# Reading a Nanobody Interface, One Swap at a Time

The target is an FxLYD domain-containing protein from *Ralstonia pseudosolanacearum*; the sequence shown may be only one of its domains. The binder is a nanobody, numbered sequentially along its chain rather than by an antibody scheme.

Target sequence: MRYQHAIVAIAAATSLCTAHAQVANLPVTDVTLVMTPAGLPAVQGTLHNNTGQKTRQIFITFALLDAAGAQLGITMASTTALEAGQSWRFEAMSPYRDVATAKLVEVKAY

Starting design: QVQLQESGGGLVMTGGSLRLSCAVSGRLHPDSAVAWFRQAPGKEREFVSGMMIFFGITYSADSVKDRFTISRDKTKNTVYLQMNSLKPEDTAVYYCAAGRLRSFRDLLNPENYDYWGQGTQVTVSS

In silico complex, binder last:
Amino acid sequence: MRYQHAIVAIAAATSLCTAHAQVANLPVTDVTLVMTPAGLPAVQGTLHNNTGQKTRQIFITFALLDAAGAQLGITMASTTALEAGQSWRFEAMSPYRDVATAKLVEVKAY
Amino acid sequence: QVQLQESGGGLVMTGGSLRLSCAVSGRLHPDSAVAWFRQAPGKEREFVSGMMIFFGITYSADSVKDRFTISRDKTKNTVYLQMNSLKPEDTAVYYCAAGRLRSFRDLLNPENYDYWGQGTQVTVSS
């Protein structure tokens, strides 16, 4: 599988999120890193089910990096049933405060 | 340092139920998982059910997903495995394990877990 980076053609100021690391038939778009009212960062985005089939459970994993680029850990979001052609607007809350970057690591569907 | 202690194993008839407990002492990183593995004599240790403890995300092996449920009591720092509709093939030593994961795939592989309990025997008879 050819590895792709986020296209810089995504609107300005995309330093926090990228459209890279796409999984065929389960594209992830509009990834942003936001601060929640609880004072913890969260990774938001949209996963699209273009597989042609209903999925039973989907897991999405982001690596969380600090300003120096060191990995703090991960965050994860999961959903049950997602119909063919449906989209899932996810939020994966970080257990770490000092997140500067989130990178998509894995999308797994069953 | 983290220590894990399983309890709740025993002998049960086919169709019966057991609840295993994994008491966690010490502190885990927030992106840690706690999972149950089992090992029957002469077989490799296999994944049963796991939980990403901060996120509350769970996953169970297909062979048990309709019968086993993993849960957690935060106040007691204890992870449970509720086992219903037990079959003779569920007979094994059940281990609780904990570790930091880099992705969902790591949940399934025992090599990604740093801490292990001593195990509790479950025997399902006819």
């Amino acid at each position: 599988m050819r590895y792709q980076h986020a296209i810089v053609a995504i609107a300005a100021a995309t330093s926090l999120c990228t459209a890279h690391a796409q999984v065929a038939n389960l594209p992830v778009t509009d990834v942003t890193l936001v601060m929640t009212p609880a004072g913890l960062p969260a990774v938001q985005g949209t996963l699209h089910n273009n597989t042609g089939q209903k999925t039973r459970q989907i897991f999405i994993t982001f690596a969380l990096l600090d300003a120096a680029g060191a990995q703090l850990g991960i965050t994860m979001a999961s959903t049950t049933a997602l119909e063919a052609g449906q989209s899932w607007r996810f939020e994966a809350m970080s257990p770490y405060r000092d997140v500067a970057t989130a990178k998509l690591v894995e999308v797994k569907a069953y | 340092q983290v220590q894990l202690q399983e309890s709740g194993g025993g002998l049960v008839m086919t169709g019966g139920s057991l609840r295993l407990s994994c008491a966690v002492s010490g502190r885990l990183h927030p992106d840690s998982a706690v999972a149950w593995f089992r090992q029957a004599p002469g077989k490799e240790r296999e994944f049963v059910s796991g939980m990403m403890i901060f996120f509350g995300i769970t996953y169970s092996a297909d062979s048990v997903k309709d019968r086993f449920t993993i849960s957690r009591d935060k106040t007691k720092n204890t992870v449970y495995l509720q086992m219903n509709s037990l079959k003779p093939e569920d007979t094994a030593v059940y281990y609780c394990a904990a570790g930091r994961l880099r992705s969902f795939r790591d949940l399934l592989n025992p090599e990604n877990y740093d801490y292990w309990g001593q195990g509790t025997q479950v025997t399902v008879s006819s």

Every structure and binding effect below is a computed estimate that still needs testing at the bench.

The nanobody lies across a strand-rich face of the target and the loop at Ser94 to Tyr96. In CDR1, Pro30 packs against target Pro95 and Tyr96, while the Asp31 side chain hydrogen-bonds to the Ile74 backbone and to Tyr96. In CDR2, Met52, Phe54, Phe55, Ile57 and Tyr59 form a mostly greasy patch over target residues including Phe59, Met76 and Pro95. In CDR3, Phe104 packs on target Phe59, Lys108 and Tyr110, and Arg105 forms a salt bridge with Glu106. Framework Lys65 sits near target Arg56, a like charge.

Each candidate is built on the best design so far. Try to guess each result before reading on.

## 1. F54W/S103A

Phe54, in CDR2, packs on target Ser94 and Pro95. Ser103, in CDR3, packs on Glu106. The F54W/S103A variant of the binder is predicted to gain affinity, so both swaps are carried forward. Trp54 now also reaches Leu40 and Met93, and Ala103 still packs on Glu106. The larger aromatic surface of tryptophan probably helps, though the two swaps are not separated.

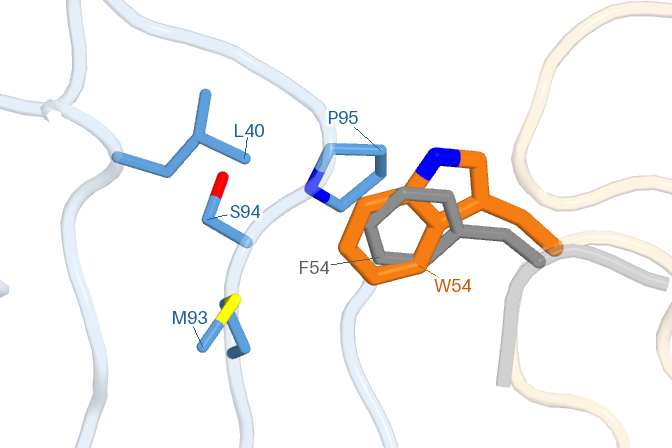
F54W in close-up, with the old side chain in gray, the new one in orange and target residues Leu40, Met93, Ser94 and Pro95 in blue. Dashes in these pictures mark polar contacts in a single prediction; the discussion ignores those that don't recur across predictions.

## 2. D31L/F55K/R102Y

Asp31 hydrogen-bonds to the Ile74 backbone and to Tyr96 on the target. Phe55 packs on Thr75 and Pro95, and Arg102 only grazes Thr61, Ile74 and Val105. For the binder in complex with the target, this triple swap is a strongly affinity-reducing change by prediction, and the best design so far stands. The model places none of the new side chains reliably, so no contacts can be read. Leucine cannot make aspartate's side-chain hydrogen bonds, which may be part of the loss.

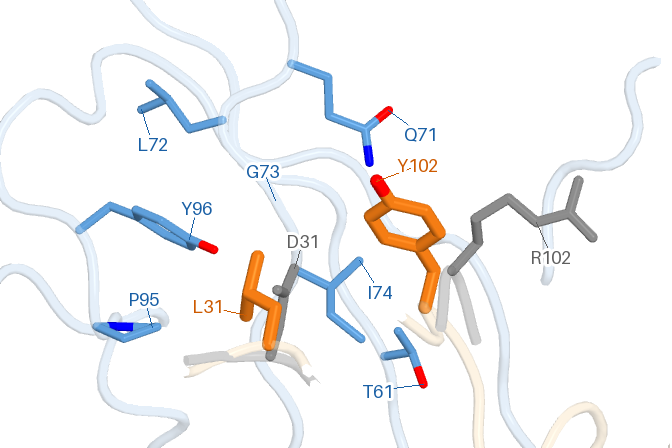
D31L and R102Y laid onto the earlier design's pose, near target residues including Ile74, Pro95 and Tyr96.

## 3. F55V/Y59D

Both residues are in CDR2: Phe55 packs on target Thr75 and Pro95, Tyr59 on Phe59 and Tyr110. Against the target, the F55V/Y59D variant is predicted to perform far worse than the best design so far, and it is set aside. Val55 makes only glancing contacts. Asp59 hydrogen-bonds to Tyr110 but no longer packs on Phe59. Losing two aromatic rings from a greasy patch is a likely reason, with the shares unknown.

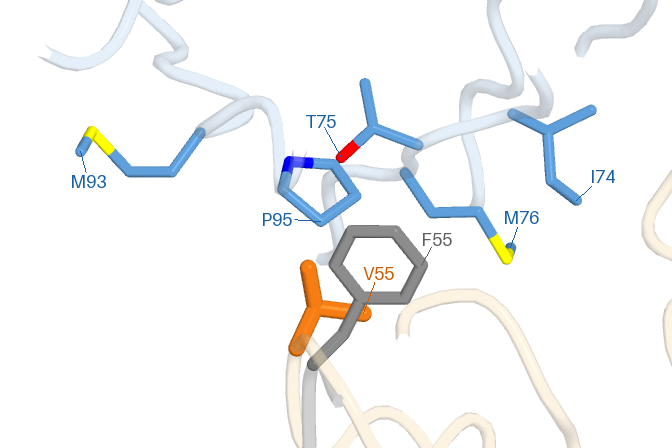
F55V in close-up, with target residues Ile74, Thr75, Met76, Met93 and Pro95.

## 4. D31Q/R105K

Asp31 holds the Ile74 backbone and Tyr96 by hydrogen bonds. Arg105, in CDR3, pairs with target Glu106 through a salt bridge, packing and a backbone hydrogen bond. When you put D31Q/R105K into the binder, predicted affinity for the target falls sharply, and neither swap is kept. Gln31 keeps both hydrogen bonds, while Lys105 loses the salt bridge. Nearby, Pro30 and Arg100 lose their contacts with Tyr96. Glutamine is longer than aspartate, which may disturb this corner, but the pairing leaves that open.

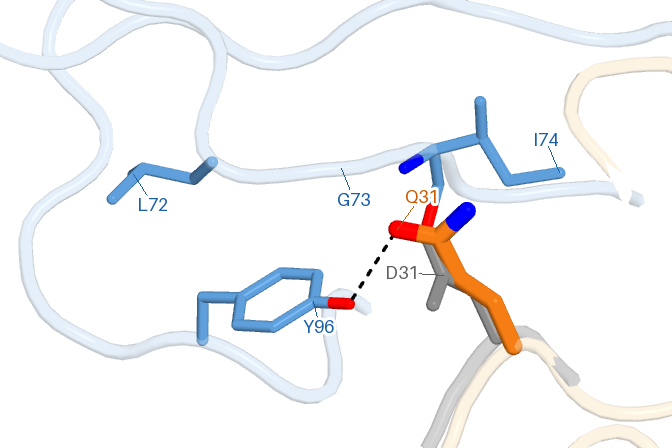
D31Q in close-up, with target residues Leu72, Gly73, Ile74 and Tyr96.

## 5. P30N/D31E/F104Y

Pro30 packs on target Pro95 and Tyr96, beside the hydrogen bonds of Asp31. Phe104, in CDR3, packs on Phe59, Lys108 and Tyr110, and its backbone hydrogen-bonds to Glu106. For P30N/D31E/F104Y, the predicted effect is strongly unfavorable for binding, so the best design so far is unchanged. None of the three new residues is placed with confidence. Tyr104 would bring a polar hydroxyl into a largely greasy contact, a possible cost, but the three swaps cannot be told apart.

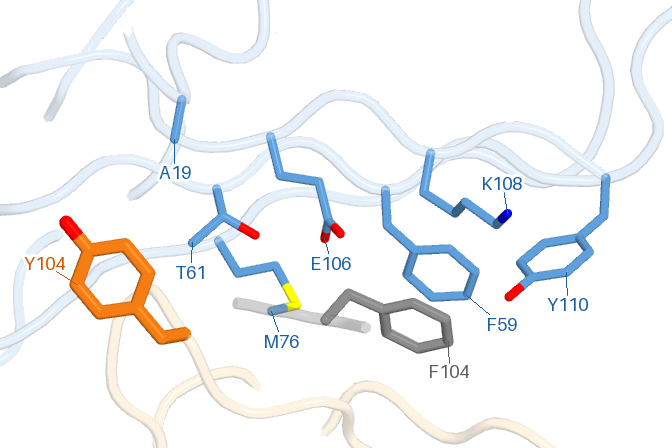
F104Y laid onto the earlier design's pose, near target residues including Phe59, Lys108 and Tyr110.

## 6. A103G/F104S

These neighbors sit in CDR3. Ala103 packs on target Glu106, and Phe104 covers Phe59, Lys108 and Tyr110. Once A103G/F104S is introduced, the predicted interaction between this binder and the target weakens greatly, and the pair is dropped. Again the model gives no trustworthy placement for the new residues. Serine is small and polar, so it cannot replace the broad ring of phenylalanine; that is a reasonable inference, although A103G came along with it.

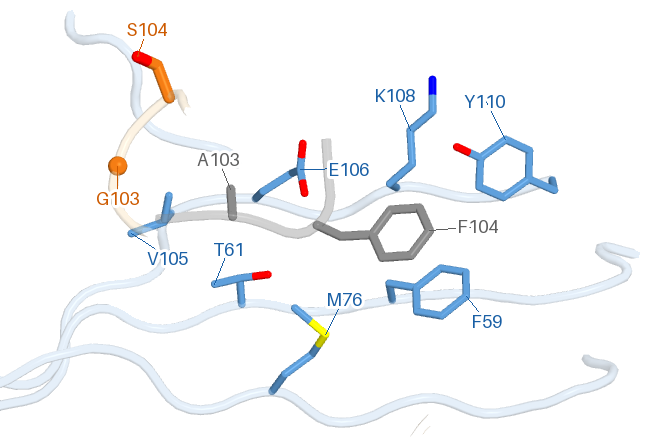
A103G and F104S laid onto the earlier design's pose, near target residues including Phe59, Glu106 and Tyr110.

## 7. D31N/R105S

Position 31 still carries its hydrogen bonds to the Ile74 backbone and Tyr96, and Arg105 its salt bridge to target Glu106. The D31N/R105S variant of the binder gains affinity in the prediction, and becomes the best design so far. Asn31 reproduces every contact of Asp31. Ser105 gives up the salt bridge but keeps its backbone hydrogen bond to Glu106 and adds another to the same residue. Asparagine matches aspartate closely in size, which may explain why its contacts survive. Which swap brings the gain is unknown.

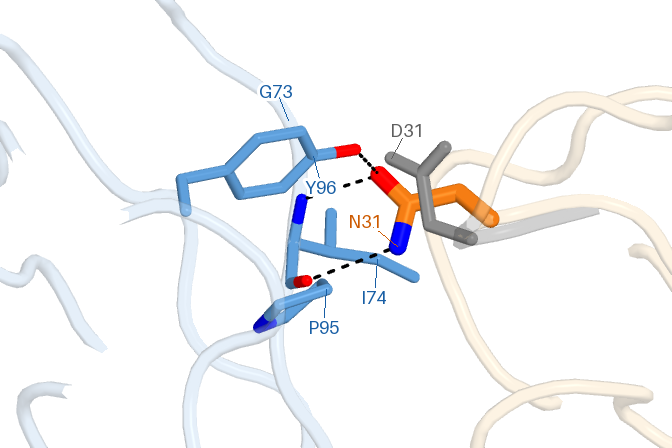
D31N in close-up, with target residues Gly73, Ile74, Pro95 and Tyr96.

## 8. F55Y/E111K

Phe55 packs on target Thr75 and Pro95; Glu111, in CDR3, has no steady contact with the target. For the binder in complex with the target, F55Y/E111K is predicted to be an affinity-reducing change, and it is not kept. Tyr55 gains a hydrogen bond to Thr75 but no longer packs on Pro95. Lys111 touches nothing steadily. The added hydroxyl may suit this greasy spot poorly, so one new hydrogen bond need not pay for lost packing.

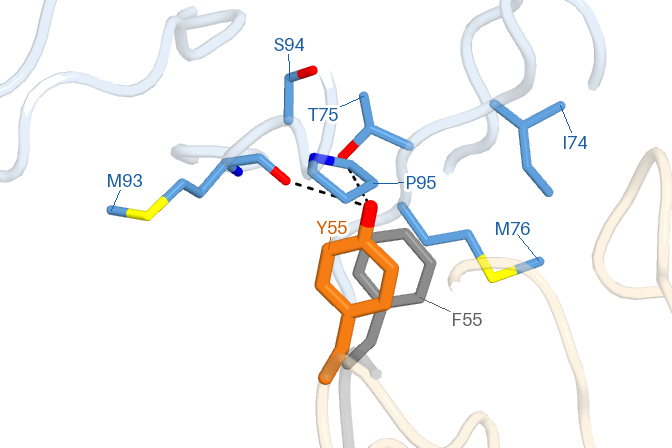
F55Y in close-up, with target residues including Thr75, Met76 and Pro95.

## 9. P30Q/I57L/L108G

Pro30 packs on target Pro95 and Tyr96. Ile57, in CDR2, packs on Phe59, Met76, Ala77 and Ser78, while Leu108 in CDR3 brushes Tyr110. Against the target, the P30Q/I57L/L108G variant is predicted to perform worse than the best design so far, which stays in place. Gln30 and Leu57 touch the same residues as before, and Gly108 loses only a faint contact. The contacts do not explain the drop.

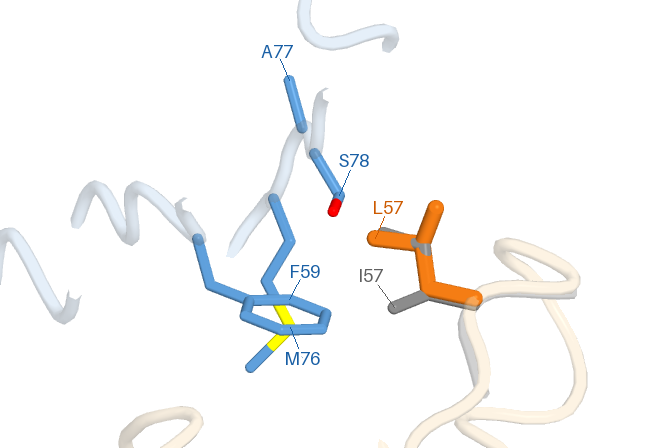
I57L in close-up, with target residues Phe59, Met76, Ala77 and Ser78.

## 10. A103S/E111K/N112S

Ala103 packs on target Thr61 and Glu106. Glu111 and Asn112, also in CDR3, have no steady target contact. When you put A103S/E111K/N112S into the binder, affinity for the target is expected to hold, and with no gain the swaps are not adopted. Ser103 touches its neighbors more loosely, while the Arg100 side chain picks up a hydrogen bond to the Leu72 backbone. Two of the three swaps lie away from the contacts, which fits a small net effect.

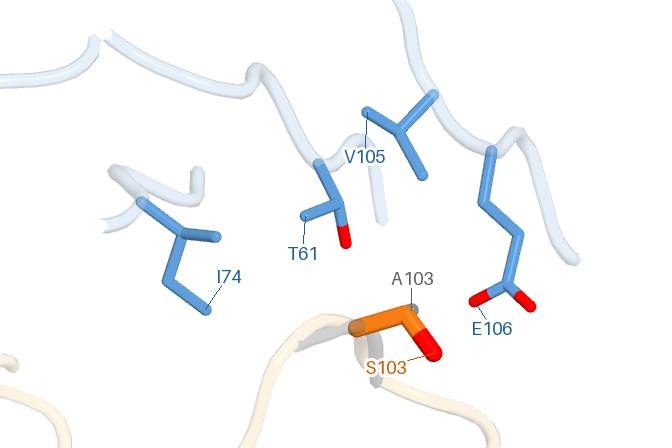
A103S in close-up, with target residues Thr61, Ile74, Val105 and Glu106.

## 11. I57P/R100W

Ile57 packs on target Phe59, Met76, Ala77 and Ser78. Arg100, in CDR3, has no steady contact in the best design so far. For I57P/R100W, the modelled effect is strongly unfavorable for binding, and the pair goes no further. Pro57 merely skims Phe59, Met76 and Ser78, and Trp100 finds no steady partner. Proline's rigid ring probably fills this spot less well than isoleucine, though the bulky Trp100 may also contribute.

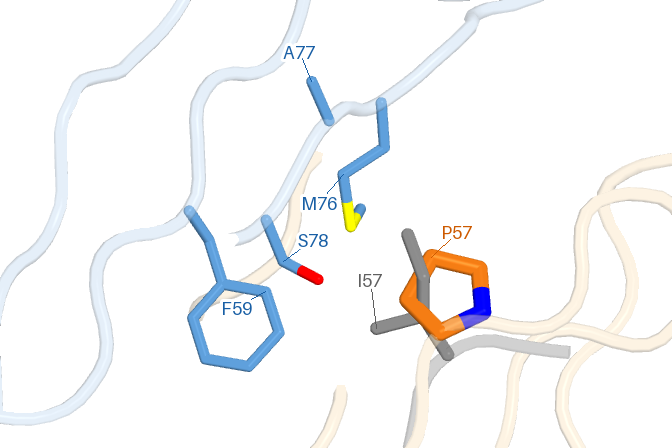
I57P in close-up, with target residues Phe59, Met76, Ala77 and Ser78.

## 12. A103H/F104R

Ala103 packs on target Thr61 and Glu106. Phe104 packs on Phe59, Met76, Lys108 and Tyr110, with backbone hydrogen bonds to Thr61 and Glu106. Once A103H/F104R is introduced, the computed interaction between this binder and the target weakens greatly, and the swaps are left behind. His103 and Arg104 make only slight contacts, and Ser105 loses its hydrogen bond to Glu106. Arginine puts a positive charge where a greasy ring sat, close to the positive Lys108, a likely penalty.

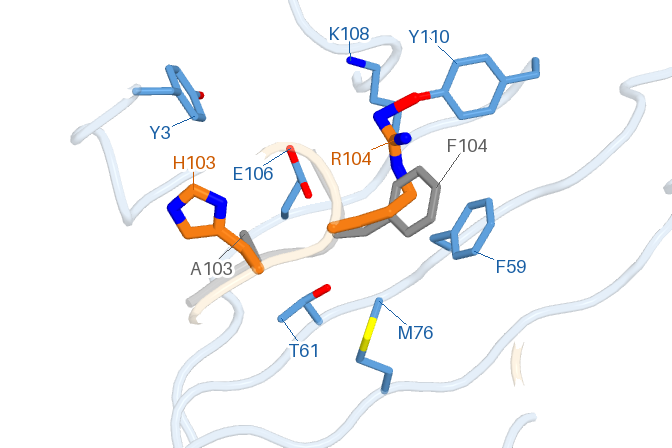
A103H and F104R in close-up, with target residues including Phe59, Thr61, Glu106 and Lys108.

## 13. Y59W/G99D

Tyr59, in CDR2, packs on target Phe59 and Tyr110. Gly99, in CDR3, has no steady contact. The Y59W/G99D variant of the binder loses affinity according to the prediction, so the best design so far remains. Trp59 keeps both partners and adds Gln57, while Asp99 touches nothing steadily. The contact list grows as predicted affinity drops, so the contacts offer no explanation here.

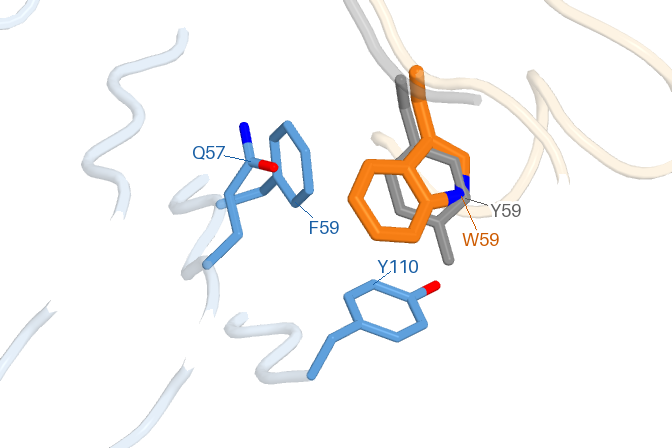
Y59W in close-up, with target residues Gln57, Phe59 and Tyr110.

## 14. M52V/A103I

Met52, in CDR2, packs on target Met76, and Ala103 packs on Thr61 and Glu106. For the binder in complex with the target, M52V/A103I is predicted to be an affinity-neutral change, and it is not carried forward. Val52 still packs on Met76. Ile103 trades Thr61 for Val105 and keeps Glu106. One greasy side chain replaces another at both positions, which may be why little changes.

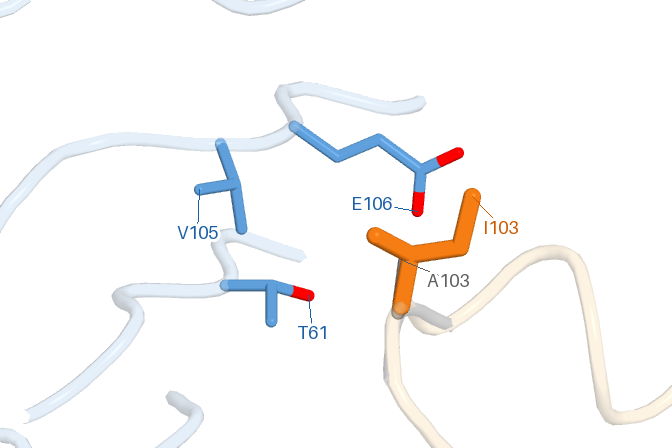
A103I in close-up, with target residues Thr61, Val105 and Glu106.

## 15. F55M/Y59F/L108F

Phe55 packs on target Thr75 and Pro95, Tyr59 on Phe59 and Tyr110, and Leu108 just brushes Tyr110. Against the target, the F55M/Y59F/L108F variant is predicted to perform on par with the best design so far, which is retained. Met55 packs on Thr75 and Met76, Phe59 of the binder keeps both of Tyr59's partners, and Phe108 now packs on Tyr110. All three new side chains are large and greasy, in keeping with this surface.

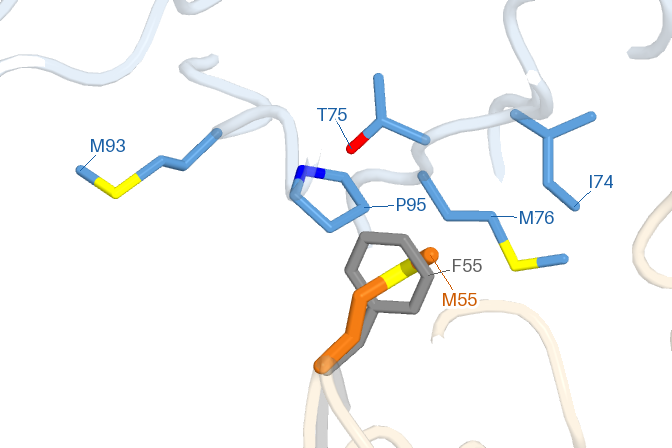
F55M in close-up, with target residues including Thr75, Met76 and Pro95.

## 16. T58N/D106Q

Thr58, in CDR2, uses its backbone to hydrogen-bond to target Gln57. The binder's Asp106, in CDR3, has no steady target contact. When you put T58N/D106Q into the binder, predicted affinity for the target holds, and the best design so far is unchanged. Asn58 makes the same backbone hydrogen bond, and Gln106 stays free of steady contact. A bond made by the backbone can survive a change of side chain, which fits this result.

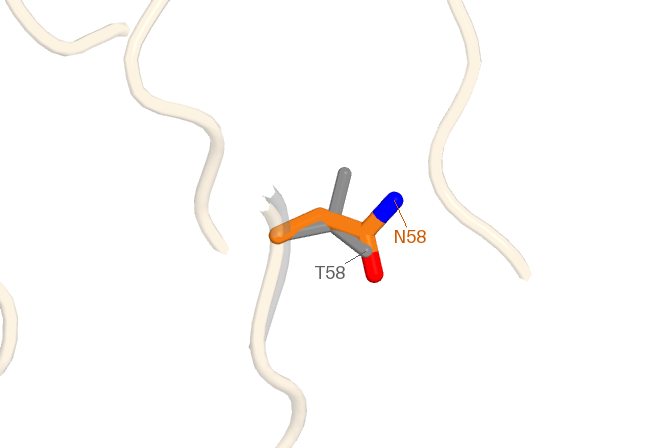
T58N in close-up, where no target residue is close enough to be drawn.

## 17. N31I/L101Y/E111F

Asn31 hydrogen-bonds through its side chain to the Ile74 backbone and also to Tyr96. Leu101, in CDR3, grazes target Ile74, and Glu111 has no steady contact. For N31I/L101Y/E111F, the predicted effect is strongly unfavorable for binding, and all three swaps are discarded. Ile31 packs on Ile74 and Pro95 but makes no hydrogen bonds, while Tyr101 gains packing on Ile74 and Met76. A greasy side chain cannot replace asparagine's polar contacts, a likely part of the loss.

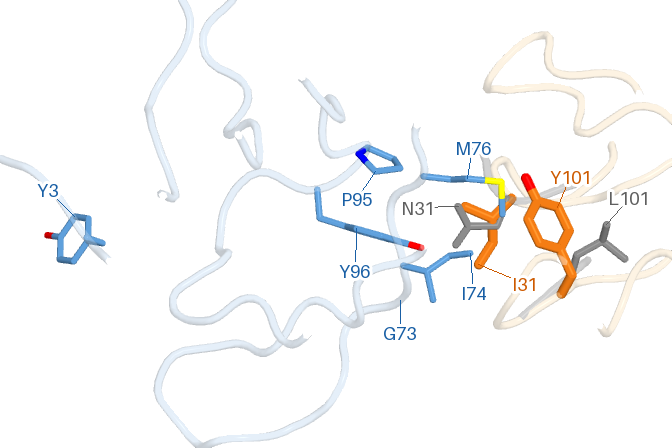
N31I and L101Y in close-up, with target residues including Ile74, Met76, Pro95 and Tyr96.

## 18. I57Y/Y59F/A103K

Ile57 packs on target Phe59, Met76, Ala77 and Ser78. Tyr59 packs on Phe59 and Tyr110, and Ala103 on Thr61 and Glu106. Once I57Y/Y59F/A103K is introduced, the predicted interaction between this binder and the target strengthens, and all three swaps are carried forward. The Tyr57 side chain hydrogen-bonds to the Met76 backbone and still packs on Met76, Ala77 and Ser78. The binder's Phe59 keeps its partners, and Lys103 adds Val105. Lysine's positive charge may suit the negative Glu106, but the gain belongs to the set.

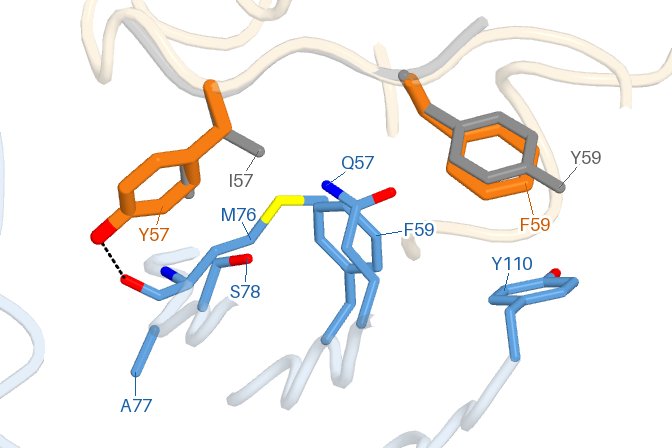
I57Y and Y59F in close-up, with target residues including Phe59, Met76, Ala77 and Tyr110.

## The final design

This last candidate is the overall best, and is predicted to bind far better than the starting design. It carries D31N, F54W, I57Y, Y59F, S103K and R105S.

Final design: QVQLQESGGGLVMTGGSLRLSCAVSGRLHPNSAVAWFRQAPGKEREFVSGMMIWFGYTFSADSVKDRFTISRDKTKNTVYLQMNSLKPEDTAVYYCAAGRLRKFSDLLNPENYDYWGQGTQVTVSS

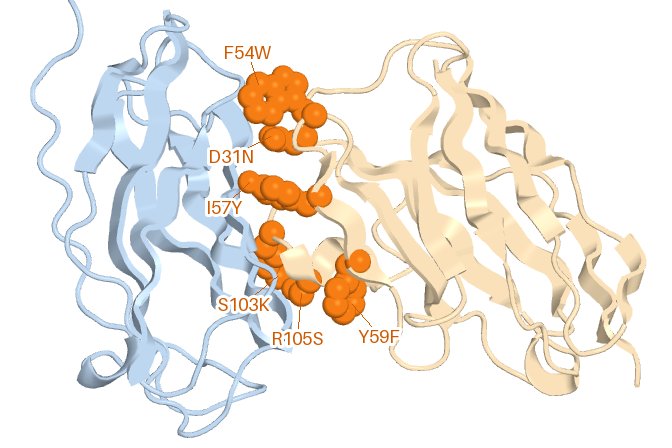
The whole final complex, with the target in pale blue, the binder in pale orange and the side chains that differ from the start as orange spheres.

## What this target wants from a binder

At position 31, the predictions favor a short polar side chain, Asp or Asn, that hydrogen-bonds to the Ile74 backbone and Tyr96. Greasy Leu and Ile, and the longer Gln and Glu, appear only in candidates with large predicted losses, always beside other swaps.

In CDR2, the predictions favor broad, mostly greasy side chains: Trp at 54, Phe or Met at 55, and Tyr or Phe at 59. Avoid charge at 55 or 59, and do not assume that a bigger ring is better, since Trp59 came with a loss. At 57, Tyr looks promising and Pro risky, though neither was tried alone.

In CDR3, keep Phe104 over target Phe59, Lys108 and Tyr110; Tyr, Ser and Arg there all came with large predicted losses, again in company. Position 103 is more forgiving: Ala, Ser, Ile and Lys all appear without a loss. At 105, Ser is favored alongside Asn31, and the original salt bridge to Glu106 seems dispensable.

Finally, count contacts with caution. Several candidates kept or gained them and were still predicted to bind less well.